Student: The target is a Holliday junction resolvase from Bacillota.

Target sequence: MTNSINIVINGEPVPQPRPRFARRGKHVTAYDPINSKGYKVLVRVSVRNQYHDEPLTGPLHVELDVYRPIQKSLSKKERAKRLSGAHRPVVKGDIDNYFKAVTDACTGLLWVDDAQIVSTRSNKYYSDKPRVELSVTEIKEITR

Starting minibinder: EDFVFRFNDDGDVYVVLATNKDGRSLAIVVDPDEDGRIDIEDVLDRLRDKGFDDDELEFSFLYEDKDGNVYQRTARVRRSQLRRQ

Computed backbone of the complex, before any changes:
Amino acid sequence: MTNSINIVINGEPVPQPRPRFARRGKHVTAYDPINSKGYKVLVRVSVRNQYHDEPLTGPLHVELDVYRPIQKSLSKKERAKRLSGAHRPVVKGDIDNYFKAVTDACTGLLWVDDAQIVSTRSNKYYSDKPRVELSVTEIKEITR
Amino acid sequence: EDFVFRFNDDGDVYVVLATNKDGRSLAIVVDPDEDGRIDIEDVLDRLRDKGFDDDELEFSFLYEDKDGNVYQRTARVRRSQLRRQ
């Protein structure tokens, strides 16, 4: 591994959706494929602004750090624990679904095919600045 | 009616990314009308409901066409200047 590409995607992270439920007849919001598509547009614009070369073609290590917003109604003590990372999000939005949403949006921009991702590390955190931080590192081929 | 997207093919998605003075950002999916116009007051109301109630916000208007091209236009928006005349 020699160089890392580092991308910041500002805005509240949106995980890859699953089909779920209709609420009060608002089918558009309940099925939320539009919010996922909107987030992927945000990811692609962020990548385009921060990476200007051809898609990578070799094996990749990808790191993803997800920063979820902190609720405003928390005690001072709980808020401090979330800001410090002592308490991490254990709410809906599985880490693999965040990874899927971001990496799907990056295909064709950072890499040719997400099958190139052979290694990964992912984390969920809270932050006052909701975002995703993405790091992509080419894995050097071992001769023979 | 200051912000107009071109009409697109089926499936295009329009996003407003709002950034406040502290550098925090929130993305809102929007639905332009038949003329491609976005109701900015509605966007500001939705942002206020999510705690983004600053007077001045920077909007990035984002859209991706069917060929995968992405478009971005940035504008500064003040709530006080958008009150109805």

Tutor: Every structure and binding outcome here is predicted; none is measured.

Student: In the binder, Val13 rests on target Lys37, and Leu62 on target Leu42 and Val45. Judge Val13Leu+Leu62Phe: does predicted binding drop?

Tutor: Yes, it drops, so the starting design remains the incumbent. No reliable pose emerges. The larger side chains may crowd the target helix, though either could be responsible.

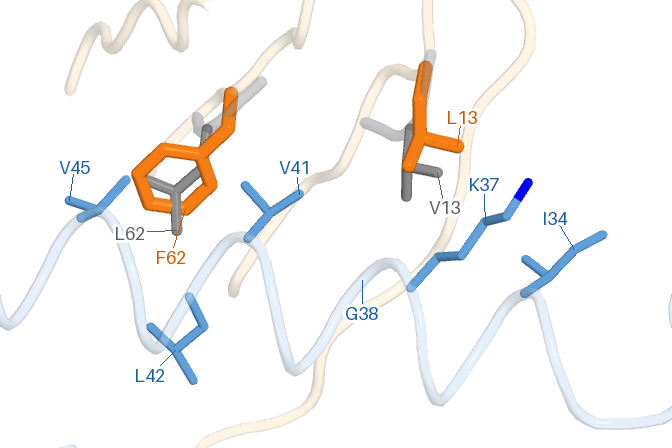
Val13Leu+Leu62Phe near target Lys37, Leu42 and Val45, with old side chains gray, new ones orange and target residues blue. Throughout, dashed lines are the polar contacts of just the one model drawn; the text counts only contacts that most of the models share.

Student: Binder Ile40, in the helix, has no steady target contact. True or false: Ile40Leu changes predicted binding very little.

Tutor: True, and the incumbent stays. Leucine finds no steady partner either, although the pose shifts and binder Gly51 loses its backbone hydrogen bond to target Lys72.

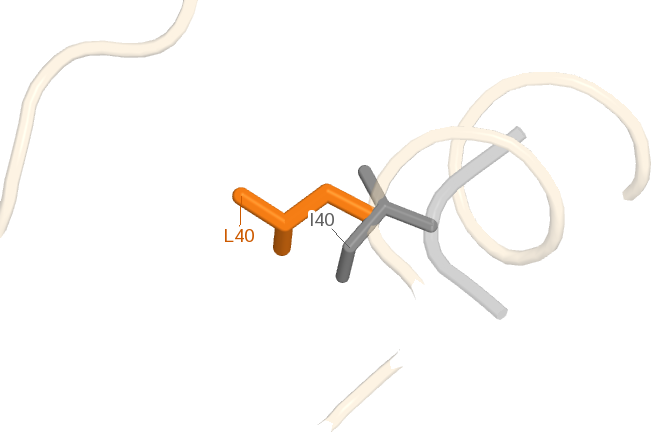
Ile40Leu, with no target residue near enough to draw.

Student: Binder Ser25 lies against target Asn10, while Tyr71 lacks a steady contact. With Ser25Glu+Tyr71His, is binding tightened or loosened?

Tutor: Loosened, by the look of the prediction, and the binder's placement becomes uncertain. Glutamate may fit poorly beside Asn10, but this step cannot separate the mutations.

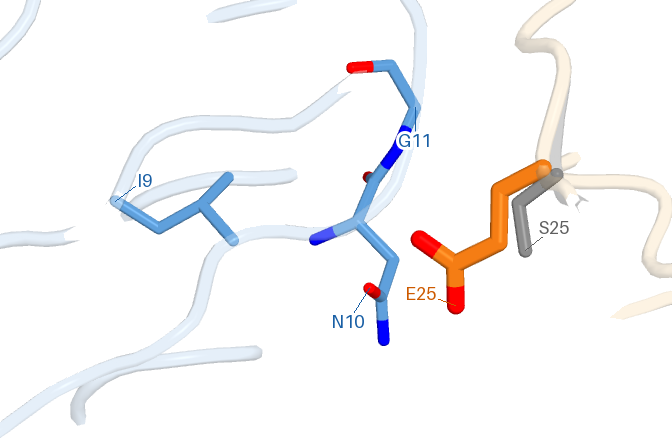
Ser25Glu laid onto the earlier pose, near target Ile9, Asn10 and Gly11.

Student: Binder Leu17 meets target Leu42. Does Leu17Val lower predicted binding?

Tutor: Yes, it does, leaving no convincing pose. Valine is probably too short to maintain that hydrophobic contact.

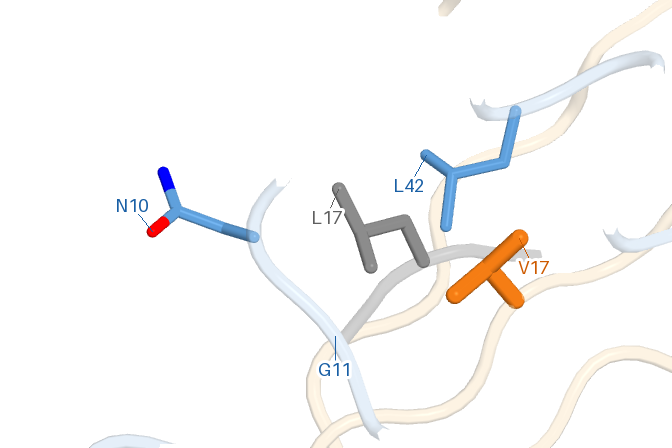
Leu17Val near target Asn10, Gly11 and Leu42.

Student: Back to binder Val13, against target Lys37. True or false: Val13Met makes little difference.

Tutor: False; modelled binding deteriorates, and the docking is unclear. Together with the earlier leucine variant, this suggests that compact, strand-favoring valine suits the site better than longer chains.

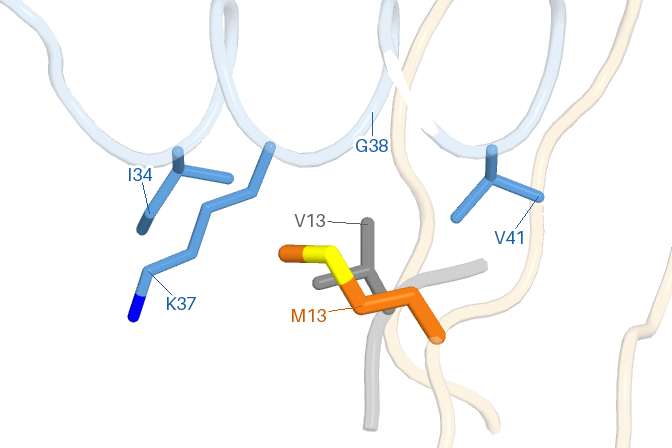
Val13Met near target Ile34, Lys37, Gly38 and Val41.

Student: Does Leu17Phe, at the binder's contact with target Leu42, tighten or loosen binding?

Tutor: It is predicted to loosen it, with no dependable pose. Since valine also loses, the site seems to need leucine's particular reach and shape.

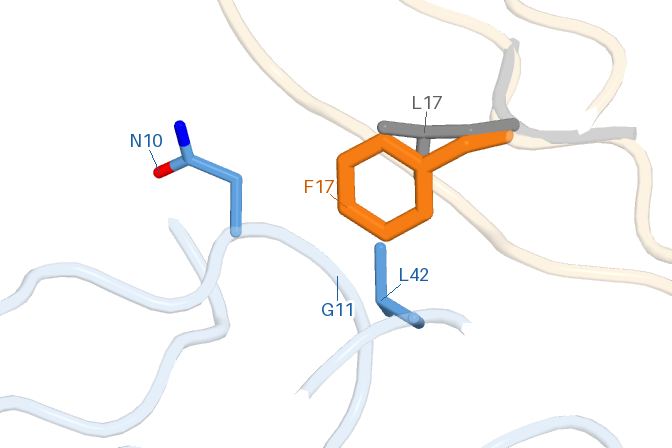
Leu17Phe laid onto the earlier pose, near target Asn10, Gly11 and Leu42.

Student: Lys50, in the binder's helix, has no steady target partner. Judge Lys50Arg: does predicted binding drop?

Tutor: No, it climbs, making this the incumbent. Arg50 forms a salt bridge with target Glu12, although binder Glu64 slips off target Val41. Arginine's longer reach and broad charged tip probably engage the carboxylate more easily.

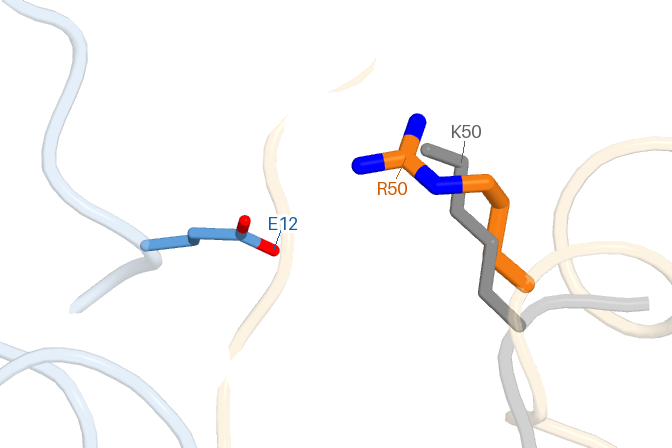
Lys50Arg beside target Glu12.

Student: Binder Asp42, in the same helix, also lacks a steady contact. True or false: Asp42Gly changes little.

Tutor: False; computed binding deteriorates and no clear pose remains. Contacts don't explain this, though glycine can destabilize a helix.

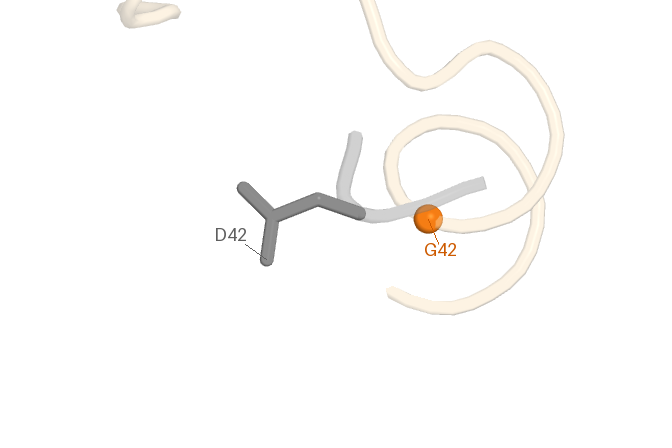
Asp42Gly, with no target residue within drawing range.

Student: Binder Ile28, in the second strand, has no steady hold on the target either. With Ile28Leu+Asp42Gly, is binding tightened or loosened?

Tutor: Tightened, according to the prediction, and both mutations join the incumbent. Neither gains a steady contact. Since Asp42Gly alone loses, Leu28 makes the difference in this background, perhaps through internal packing that accommodates the glycine.

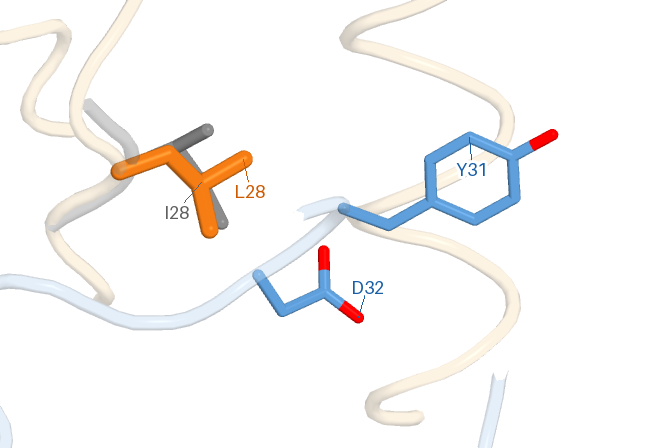
Ile28Leu near target Tyr31 and Asp32, with the old binder laid onto the new pose.

Student: Binder Glu64 lies against target Arg44 in a salt bridge, and Tyr71 grazes target Val45. Does Glu64Phe+Tyr71Phe lower predicted binding?

Tutor: Yes, sharply, and the binder has no trustworthy placement. Phenylalanine cannot keep the salt bridge, a likely cost, though losing tyrosine's hydroxyl may also matter.

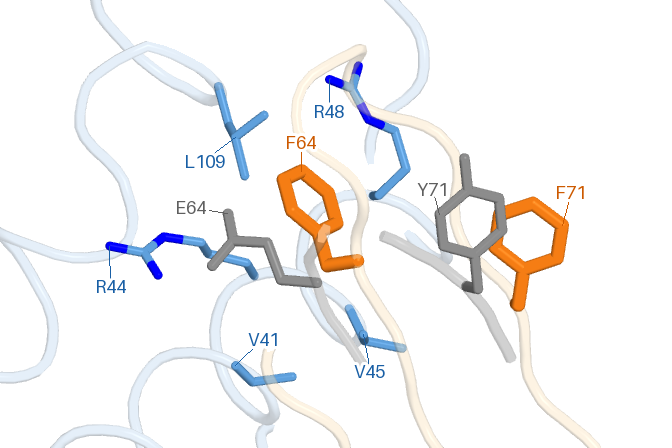
Glu64Phe+Tyr71Phe near target Val41, Arg44, Val45 and Arg48.

Student: Binder Asp22 brushes target Lys129, while Gln72 touches target Val45 and hydrogen-bonds to Asn49. True or false: Asp22Thr+Gln72Phe has little effect.

Tutor: False; predicted binding deteriorates greatly, with the pose unresolved. Phenylalanine cannot replace glutamine's hydrogen bond, which may explain it, but the loop mutation could contribute.

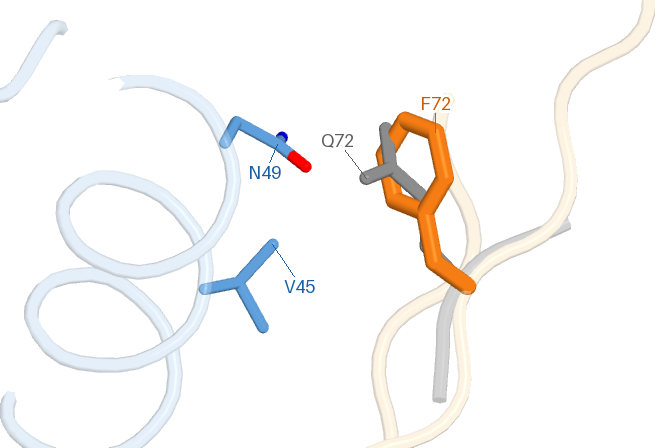
Gln72Phe near target Val45 and Asn49.

Student: Binder Val70 sits against target Val45 and Arg48. With Val70Leu, is binding tightened or loosened?

Tutor: Tightened, as modelled, giving a new incumbent. Leu70 nestles against target Arg44 and Val45, and binder Glu64 regains target Val41. The extra reach probably covers the helix better, including the nonpolar stem of Arg44.

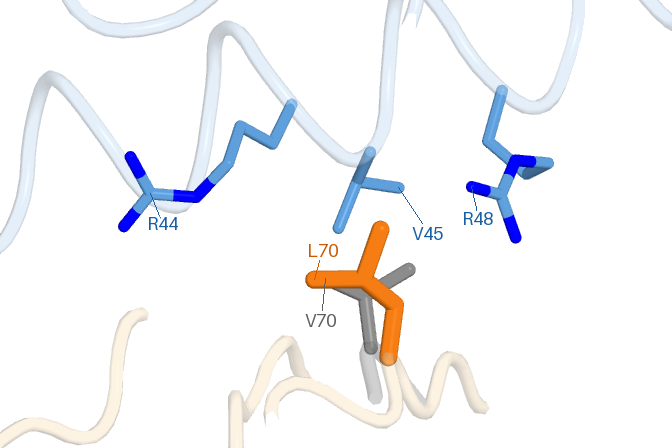
Val70Leu near target Arg44, Val45 and Arg48.

Student: Binder Leu26 leans on target Glu12. Judge Leu26Lys: does predicted binding drop?

Tutor: Yes, it drops. Despite its opposite charge, lysine makes no steady contact with Glu12. Elsewhere, binder Ala27 and Val43 gain contacts with target Ile34 and Tyr31, respectively, and binder Val29 forms a backbone hydrogen bond with target Asp32. Apparently these don't compensate for losing leucine's packing.

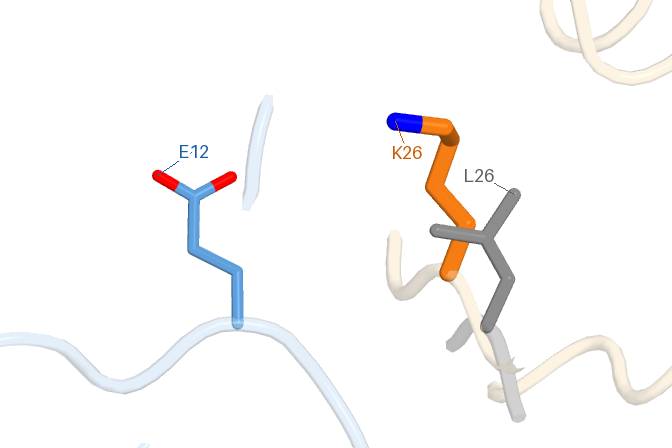
Leu26Lys beside target Glu12.

Student: Ser25Tyr+Leu26Asn replaces the binder residues touching target Asn10 and Glu12. True or false: binding changes very little.

Tutor: False; it is predicted to fall steeply, and no credible pose appears. Tyrosine may crowd Asn10, while asparagine gives up leucine's hydrophobic surface. Either could be costly.

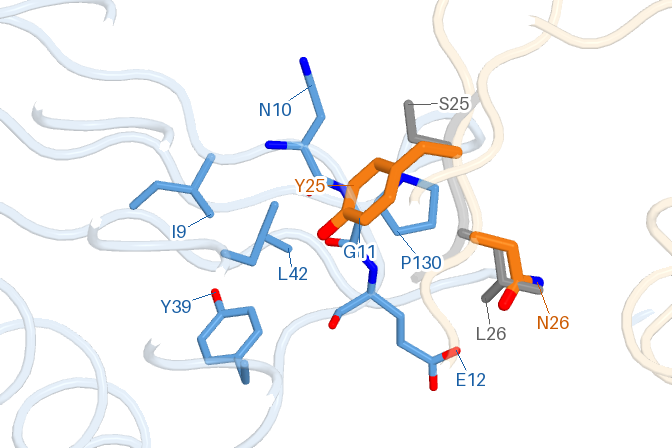
Ser25Tyr+Leu26Asn laid onto the earlier pose, near target Asn10, Gly11 and Glu12.

Student: Binder Ala27 just reaches target Leu42, and Tyr63 skims target Val41. Does Ala27Ser+Tyr63Gln tighten or loosen binding?

Tutor: It tightens it in the prediction, so both enter the incumbent. The new side chains touch those same residues just as lightly, so contacts leave the gain unexplained.

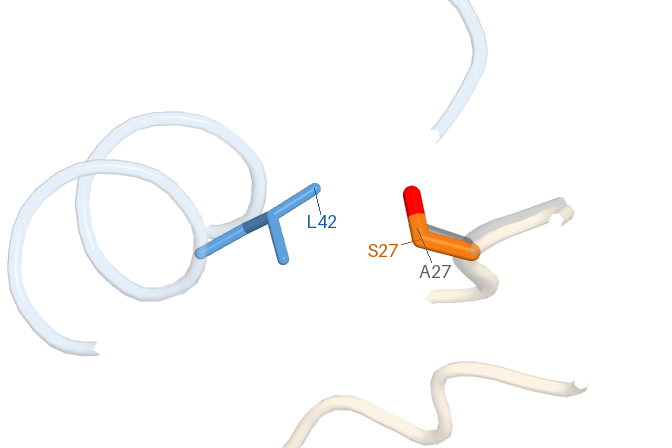
Ala27Ser beside target Leu42.

Student: Gln63Tyr restores the binder's tyrosine at that faint contact with target Val41, keeping Ser27. Does predicted binding drop?

Tutor: Yes, so Gln63 stays. Tyrosine still only grazes Val41, but binder Val15 loses its contact with that residue. Glutamine may therefore help indirectly, by letting the sheet settle against the target helix.

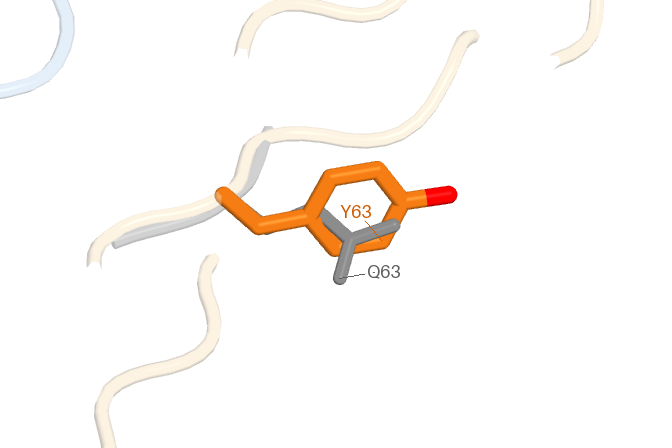
Gln63Tyr, with no target residue close enough to show.

Student: Which design is best overall?

Tutor: The one carrying Ala27Ser+Ile28Leu+Asp42Gly+Lys50Arg+Tyr63Gln+Val70Leu. It is predicted to bind far better than the start, with a confidently modelled interface.

Final sequence: EDFVFRFNDDGDVYVVLATNKDGRSLSLVVDPDEDGRIDIEGVLDRLRDRGFDDDELEFSFLQEDKDGNLYQRTARVRRSQLRRQ

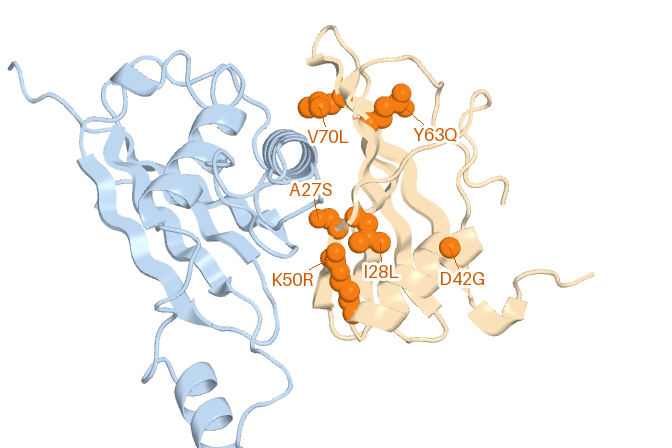
The final complex, with the target pale blue, the binder pale orange and side chains that differ from the start as orange spheres.

Student: What does this target want from a binder?

Tutor: The predictions favor a sheet of well-sized aliphatic side chains against the target's helical face. Binder Val13 and Val15 cover target Lys37, Gly38 and Val41, and binder Val29 meets target Ile34. Binder Leu17, Leu62 and Leu70 together cover target Leu42, Arg44, Val45 and Arg48.

Polar contacts border that patch. Binder Glu64 pairs with target Arg44, and binder Gln72 with target Asn49, while the backbones of binder Asp22 and Leu70 hydrogen-bond to target Lys129 and Arg48, respectively. The binder's small Ser25 fits beside target Asn10.

The predictions also favor binder Leu28 and Gln63, which have little direct contact, and Arg50, although its salt bridge is not among the final design's contacts. They disfavor lengthening Val13, shrinking or enlarging Leu17, and making Leu26 polar. Aromatic replacements at binder positions 25, 62, 64 and 72 also look risky, though that evidence comes only from paired mutations.